Nanobody recognition of the translation inhibitor RaiA

The target is the ribosome-associated translation inhibitor RaiA from Psychrilyobacter, or possibly one domain of it. Its binding site combines two helical segments with neighbouring loops and strands. The binder is a 122-residue nanobody with three variable loops, CDR1 to CDR3, numbered sequentially along the chain rather than by an antibody scheme.

Target sequence: MRTIIRGRHLEVTEGIRNYAEKRFGKLETYFNNIDETEVVLKYEDKKVYGVEVIVNTKGNKYIAKTKGGELYAEIDRAKEKIKGVLTKEKKKIIDGKREEKIENE

Starting nanobody: QVQLVESGGGLVQAGASLRLSCAASGSISDGGFSMFGWYRQAPGKQRELVAAIFIRTGTINYADSVKGRFTISRDRAKNMVYLQMNSLKPEDTAVYYCNFESILGRVSEQSWGQGTQVTVSS

Computed backbone of the complex, before any changes:
């Protein structure tokens, strides 16, 4: 799995990169077959920061977005949001495979 | 501008402990992202973040290679940042730098100390 941290209208320093990488670098604990996680950190003017997390798997893309007045808080909130998305999707995949197997028997 | 002065480096044997100190002075900006960090750079290698304390969230991060052995702390009253380094290994040998970073809108302002040498012999 690869984690990419990008900035849009915001300088991404090693400190910011470290903070984000520590939050998103272990998403494979929650979801298998992640190819890449991209985290876009944005400054949107007037002290508003945005965070967009894009998780790419072999056949799917999962996205979470947050924005607010404190970059660190938005990174933390985006991590919890994408974790929730991936956890729910994992459950759907497991339940769907069980249903398919039952129908074909 | 924040000014930073490190101290506490030296030559020690493997397994020993050292405590690095960083005296901070000047204006400390609090623009939504403020961090004190300890970085290190071994000869021929890139500078790496070893430990960070993120002021607004209170979060503390460590590099995996030092987790459980190093502790970053801050004394606000004395404007000091410390790095307690226990169970030192030869691979910890490097120049250690104190760093302060503050984000103001789109840009960050960074202040760096001069560095203090830590050498760990086997």
């Amino acid at each position: 799995m690869r984690t990419i941290i990008r900035g849009r209208h915001l300088e991404v320093t090693e400190g910011i990169r470290n903070y984000a990488e520590k939050r998103f670098g272990k998403l494979e604990t929650y979801f298998n077959n992640i190819d890449e996680t991209e985290v876009v950190l944005k400054y949107e003017d007037k002290k508003v920061y945005g965070v967009e997390v894009i998780v790419n798997t072999k056949g799917n893309k999962y996205i979470a977005k947050t924005k607010g007045g404190e970059l660190y808080a938005e990174i933390d909130r985006a991590k919890e949001k994408i974790k929730g998305v991936l956890t729910k999707e994992k459950k759907k995949i497991i339940d769907g495979k069980r249903e398919e197997k039952i129908e074909n028997e | 501008q924040v000014q930073l002065v490190e101290s506490g480096g030296g030559l020690v044997q493997a397994g020993a402990s050292l405590r690095l100190s960083c005296a901070a002075s000047g204006s400390i900006s609090d623009g939504g992202f403020s961090m004190f960090g300890w970085y290190r750079q071994a000869p021929g290698k890139q500078r790496e973040l070893v430990a960070a304390i993120f002021i607004r969230t209170g979060t503390i991060n460590y590099a995996d290679s030092v987790k459980g052995r190093f502790t970053i702390s801050r004394d606000r009253a004395k404007n000091m940042v410390y790095l307690q380094m226990n169970s030192l290994k030869p691979e910890d040998t490097a120049v250690y730098y104190c760093n302060f970073e503050s984000i103001l809108g789109r840009v960050s302002e960074q202040s760096w100390g001069q560095g203090t040498q830590v050498t760990v012999s086997s």

All structures and effects on binding are computational predictions, with no experimental measurement behind them.

At the outset, the binder's CDR1 and CDR2 lie against the target's helical residues Ile16, Tyr19 and Tyr72, while CDR3 reaches the loop from His9 to Thr13 and the strand residues Tyr43 and Tyr49. The framework meets the target's Glu14, Asn18 and Lys22. Each candidate mutates the working design, the best nanobody so far, and is compared with it.

The first candidate is S108A in CDR3, where the serine makes a backbone hydrogen bond with the target's Glu11. The score is essentially unchanged, and the starting nanobody is kept. Alanine rests against Glu11 without that bond, which suggests that the hydroxyl contributes little.

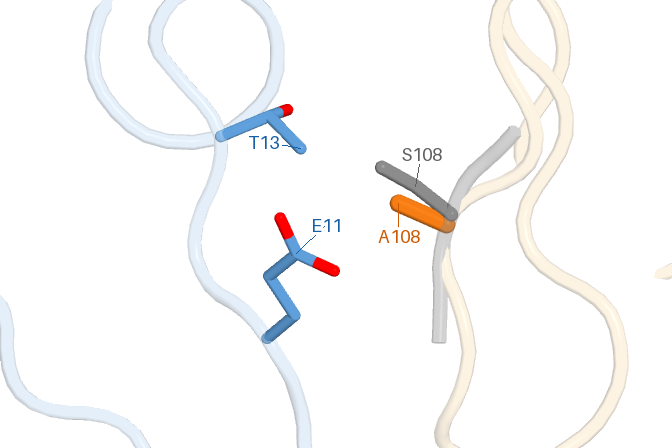
S108A beside the target's Glu11 and Thr13, with the old side chain gray, the new one orange and target residues blue. Throughout, dashed lines are the polar contacts of just the one model drawn; the text counts only contacts that most of the models share.

G32Y/F33W/F54I/E101Q spans all three loops. Gly32 grazes the target's Leu71 and Tyr72, Phe33 packs against Ile16 and Tyr72, Phe54 against Tyr19 and Tyr72, and Glu101 hydrogen-bonds to Thr13. This candidate is inferior by the score and cannot be placed reliably on the target. Two enlarged neighbours may crowd CDR1, although no single mutation can be blamed.

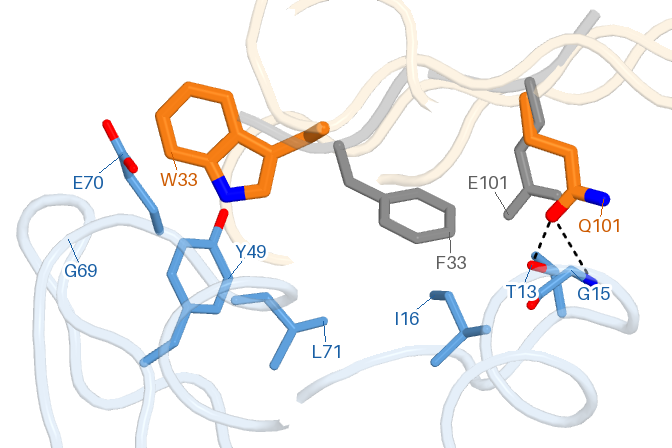
F33W and E101Q near the target's Thr13, Ile16, Tyr49 and Leu71.

In G32A/T59V/V107R, the same glycine changes along with Thr59 of CDR2, which lies on the target's Tyr19 and hydrogen-bonds to Arg23, and Val107 of CDR3, which brushes Glu11. The result is superior by the score and becomes the working design. Ala32 packs against the target's Tyr49 and forms a backbone-to-backbone hydrogen bond with Leu71. Val59 touches Tyr19 and Arg23 without a hydrogen bond, and Arg107 finds no lasting partner. The binder's Phe33 also gains Tyr19 and Arg56 gains Tyr72, while Phe54 leaves Tyr72. Better seating of CDR1 by alanine is a plausible cause, but the three mutations are not separated.

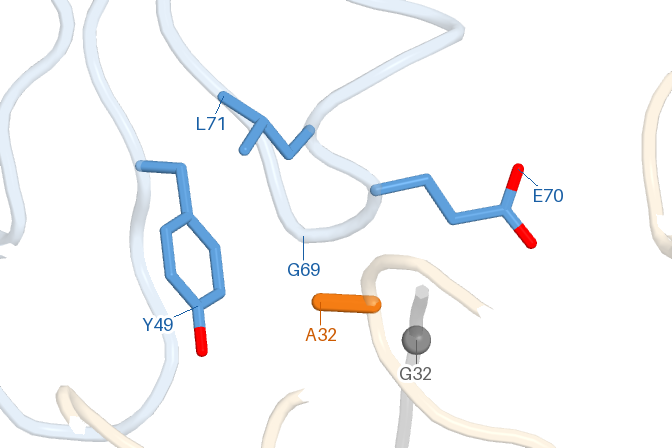
G32A beside the target's Tyr49, Glu70 and Leu71.

N61Y/I103P/R106Y replaces Asn61, which hydrogen-bonds to the target's Asn18 and touches Lys22, and two CDR3 residues. Ile103 sits among the target's Leu10, Ile16 and Tyr49, while Arg106 lies on His9 and Tyr43 and pairs its backbone with that of Glu11. By the score, the combination is inferior. Tyr61 merely touches Asn18, Pro103 moves to Leu71 and Tyr72, and Tyr106 keeps only the backbone bond. The binder's Ala32 also loses its contacts. Vacating a hydrophobic cluster probably contributes to the decline.

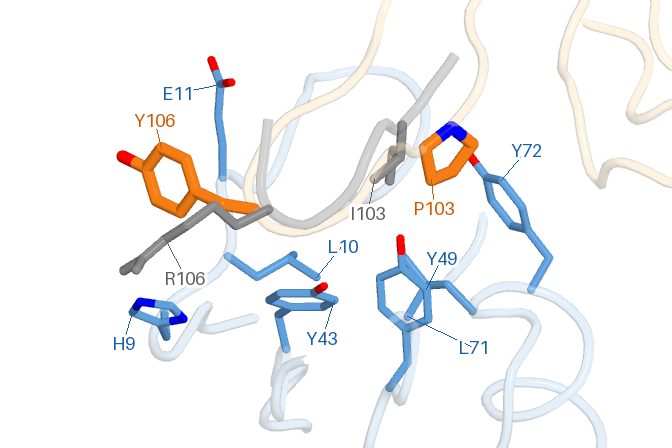
R106Y and I103P with the target's His9, Leu10, Glu11, Tyr43, Leu71 and Tyr72.

T57W/G105Y/R106I alters Arg106 again, together with Thr57 of CDR2, which rests on the target's Tyr72, and Gly105 of CDR3, which makes a backbone hydrogen bond with Tyr49. The candidate is far inferior, with no dependable binding geometry. Glycine permits close approach and unusual backbone angles, and tyrosine may allow neither here, though the other mutations could also be responsible.

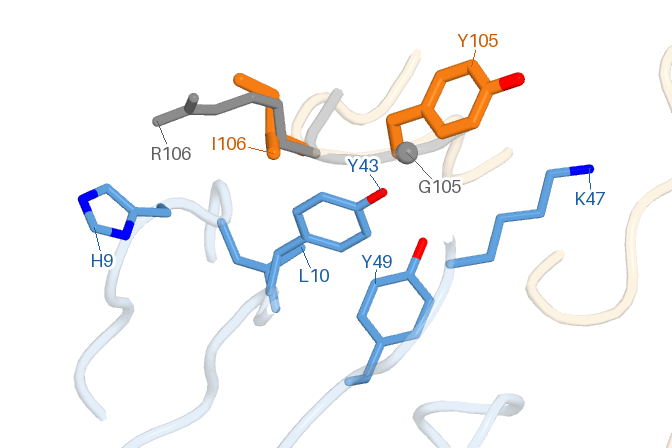
R106I and G105Y near the target's His9, Tyr43 and Tyr49.

A32G/T57S/V59T/G105P restores the original residues at 32 and 59, where alanine meets the target's Tyr49 and Leu71 and valine meets Tyr19 and Arg23. It also changes Thr57, on Tyr72, and Gly105, bonded to Tyr49. The score marks it as greatly inferior, and the complex is uncertain. Proline restricts the backbone and lacks an amide hydrogen, so it may distort CDR3 while the reversions undo earlier gains.

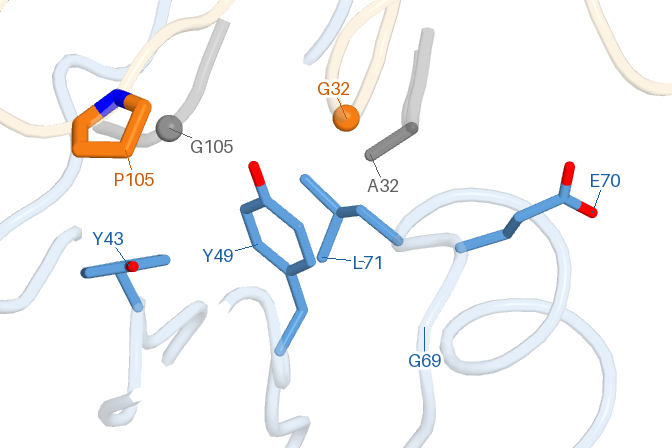
A32G and G105P near the target's Tyr43, Tyr49 and Leu71.

F54V/T57F/G105Y changes residues that contact the target's Tyr19, Tyr72 and Tyr49, respectively. It proves inferior and has no trustworthy placement. Here the geometry is lost with Arg106 intact, which adds to the suspicion that position 105 needs glycine, although the reshaped CDR2 remains another explanation.

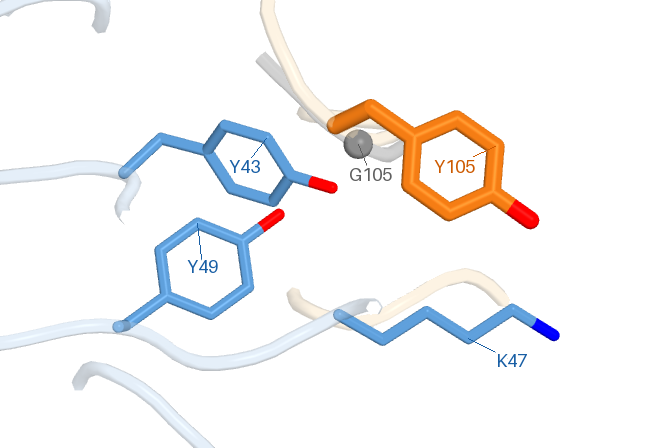
G105Y beside the target's Tyr43, Lys47 and Tyr49.

I103L substitutes an isomer for the CDR3 isoleucine lying against the target's Leu10, Ile16 and Tyr49. This candidate is far superior by the score and is adopted as the working design. Leucine keeps all three partners and adds Leu71. The binder's Ser108 regains its backbone bond to Glu11, while Val59 loses Arg23. Because leucine branches one carbon farther from the backbone, it probably fills the cluster better at the same volume, and here the gain belongs to a single mutation.

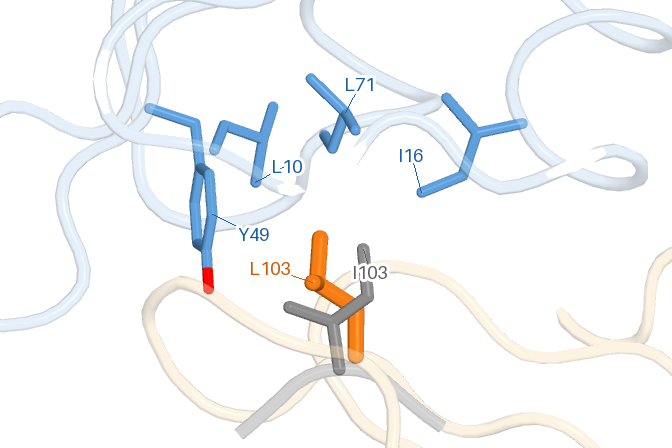
I103L among the target's Leu10, Ile16, Tyr49 and Leu71.

F33M/G105S/S108H removes the CDR1 ring that now spans the target's Gly15, Ile16, Tyr19 and Tyr72, and changes the CDR3 residues bonded to Tyr49 and Glu11. A far inferior score follows, without a reliable model of the complex. Flexible methionine may be a poor replacement for a flat ring, and even serine may be too much at 105; the effects cannot be disentangled.

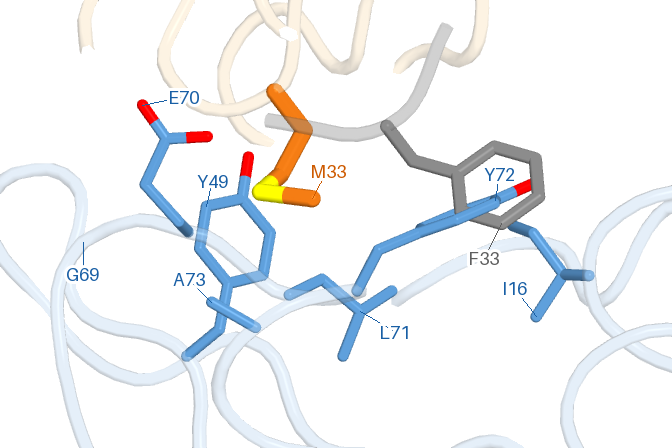
F33M near the target's Ile16, Leu71 and Tyr72.

F33V/F54I/R107H/S108H changes Phe33 again, along with Phe54, now on both Tyr19 and Tyr72 of the target, Arg107, which skims Glu11, and Ser108, which bonds to it. The outcome is inferior, and the nanobody shifts position. Val33 reaches only the target's Glu70 and Tyr72, Ile54 keeps both tyrosines, His107 has no stable contact, and His108 lies on Thr13. The binder's Ala32 loses its hold on Tyr49 and Leu71. Valine is probably too small to bridge the helices as phenylalanine does.

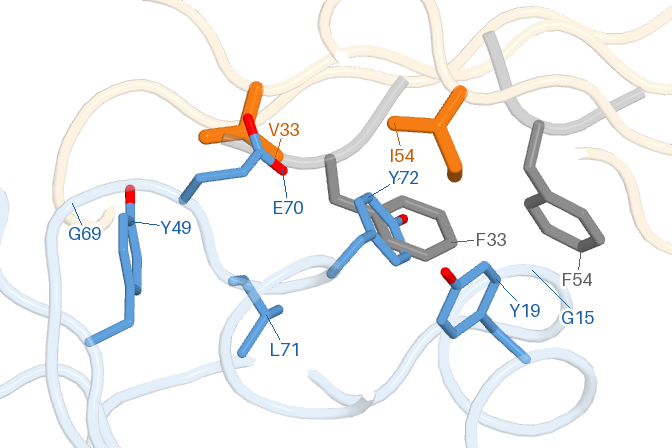
F33V and F54I with the target's Gly15, Tyr19, Glu70 and Tyr72.

S34A/V59L/G105V/R106H involves Ser34, at the edge of the target's Tyr72, and Val59, on Tyr19, plus the CDR3 pair that meets Tyr49, His9, Glu11 and Tyr43. It is inferior by a wide margin, and its position on the target is unresolved. A branched side chain at 105 may disturb the loop, compounded perhaps by the loss of arginine's long reach.

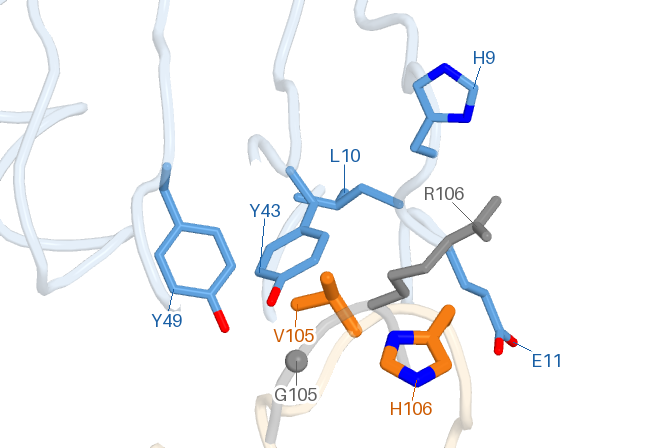
R106H and G105V near the target's His9, Glu11, Tyr43 and Tyr49.

S34R/F54S/N61T pairs another change at Ser34 with smaller residues in place of Phe54, on the target's Tyr19 and Tyr72, and Asn61, on Asn18 and Lys22. The score places it as inferior. Arg34 still only brushes Tyr72, Ser54 retains just Tyr19, and Thr61 just Lys22. A new hydrogen bond from the binder's Thr57 to Tyr19 evidently does not compensate, perhaps because serine leaves the tyrosines poorly covered.

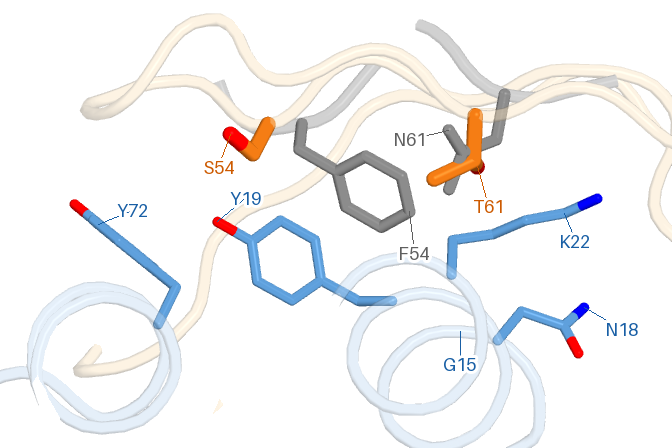
N61T and F54S with the target's Asn18, Tyr19, Lys22 and Tyr72.

S34N/F54L/V59S/L103I changes three residues facing the target's Tyr19 or Tyr72, and returns isoleucine to the position where leucine meets Leu10, Ile16, Tyr49 and Leu71. This candidate is far inferior and yields no credible arrangement. Reversing the leucine gain probably accounts for part of this, but the starting nanobody has a defined interface with isoleucine, so the other mutations may contribute.

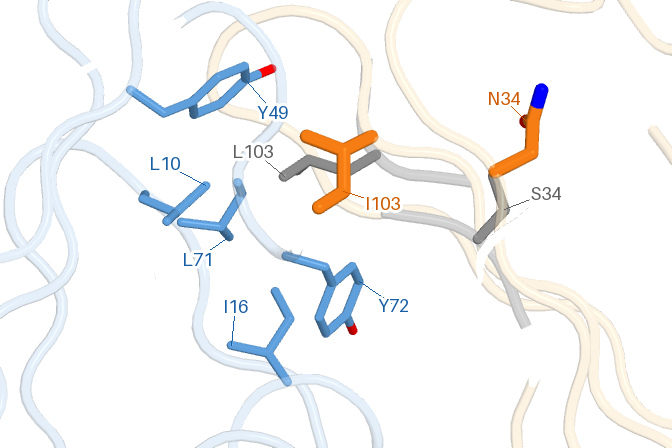
L103I and S34N near the target's Leu10, Ile16, Tyr49, Leu71 and Tyr72.

L103W alone puts a large aromatic group in place of that same leucine. By the score it is greatly inferior. Tryptophan keeps the target's Leu10 and Ile16 but exchanges Tyr49 and Leu71 for Glu11 and Thr13, and the binder's Ser108 loses its bond to Glu11. The indole appears too large for the cluster and turns toward the polar loop, so shape seems to matter more than hydrophobic bulk.

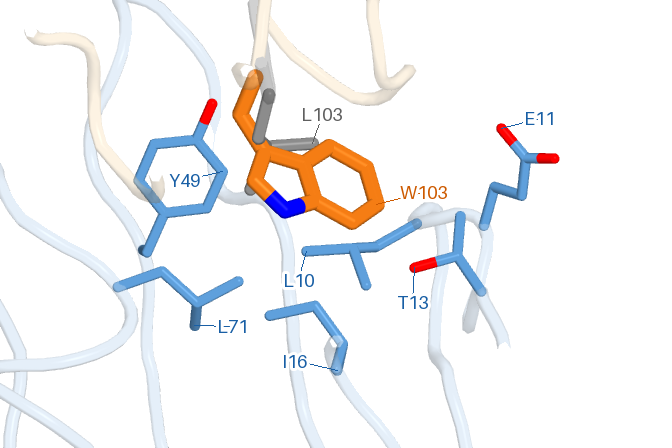
L103W with the target's Leu10, Glu11, Thr13, Ile16, Tyr49 and Leu71.

L104I changes the adjacent CDR3 residue, which has only glancing contact with the target's Tyr49. It scores about level with the working design, which is retained. Isoleucine makes the same marginal contact, so branching presumably matters little where a side chain is hardly engaged.

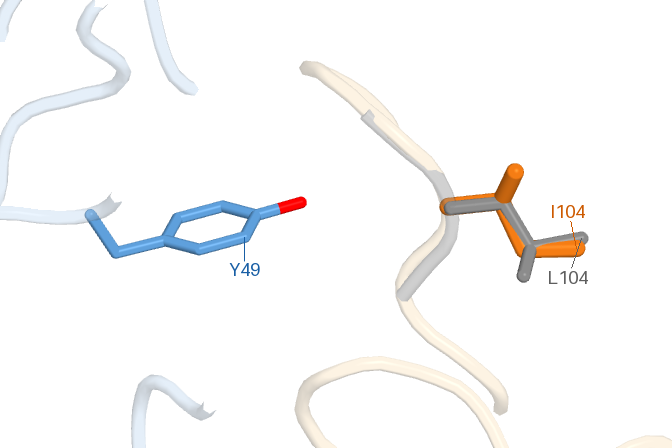
L104I beside the target's Tyr49.

D30N/F54L/R56A/S108A changes Asp30 of CDR1, which has no persistent contact, and Phe54, on the target's Tyr19 and Tyr72. It also replaces Arg56, which forms a salt bridge with Glu70 and touches Tyr72, and Ser108, bonded to Glu11. The candidate is superior by the score and is carried forward. Asn30 stays free, Leu54 keeps both tyrosines, Ala56 keeps Tyr72, and Ala108 retains the backbone bond. The binder's Ala32 gains a backbone-to-backbone bond with Tyr72, while Asn61 loses its bond to Asn18. Smaller CDR2 side chains may let CDR1 settle closer, though no mutation is isolated and F54L also occurs in a far inferior candidate.

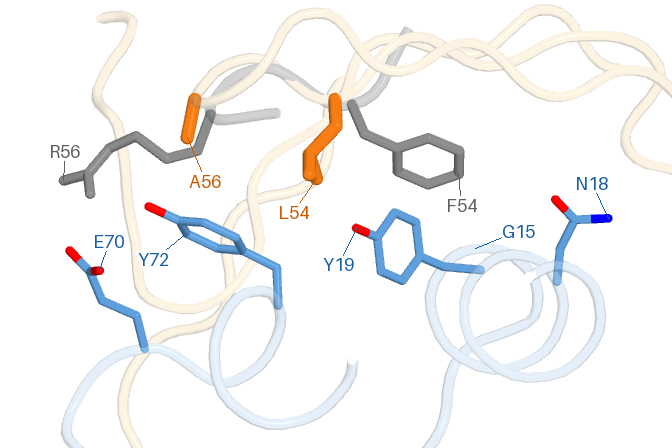
F54L and R56A with the target's Tyr19, Glu70 and Tyr72.

The best design overall thus carries D30N/G32A/F54L/R56A/T59V/I103L/V107R/S108A. It is far superior to the start by the score, and its interface is predicted with confidence.

Final nanobody: QVQLVESGGGLVQAGASLRLSCAASGSISNGAFSMFGWYRQAPGKQRELVAAILIATGVINYADSVKGRFTISRDRAKNMVYLQMNSLKPEDTAVYYCNFESLLGRRAEQSWGQGTQVTVSS

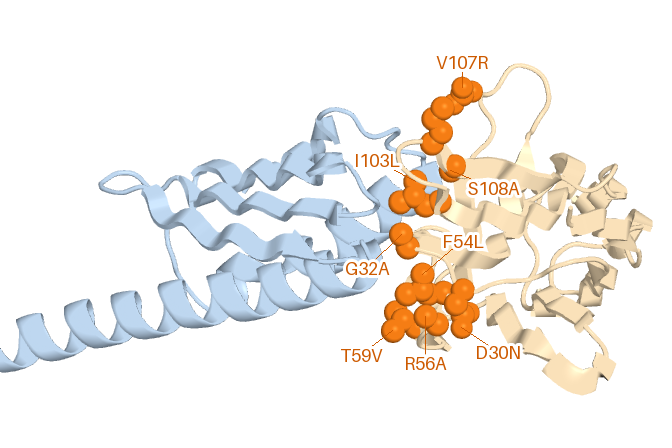
The final complex, with the target pale blue, the binder pale orange and side chains that differ from the start as orange spheres.

On this target, the predictions favor closely fitted hydrophobic side chains supported by backbone hydrogen bonds. The clearest preference is for leucine at binder position 103, among the target's Leu10, Ile16, Tyr49 and Leu71; isoleucine is less suitable and tryptophan is best avoided. Evidence from combined mutations favors alanine at 32, bonded to the backbone of the target's Leu71 and Tyr72, phenylalanine at 33 across the helices, and a sizeable nonpolar residue at 54 against Tyr19 and Tyr72.

In CDR3, the predictions favor keeping Gly105, since every candidate replacing it loses a reliable geometry, and Arg106 along the target's His9, Glu11 and Tyr43, although neither is tested alone. The binder's Glu101 bond to Thr13 and Asp64 salt bridge to Lys22 persist in the final model, whereas the salt bridge to the target's Glu70 appears dispensable. Positions 104 and 108 tolerate conservative changes. The main things to avoid are added bulk at 103, any side chain at 105, and small residues that leave the target's Tyr19 and Tyr72 uncovered.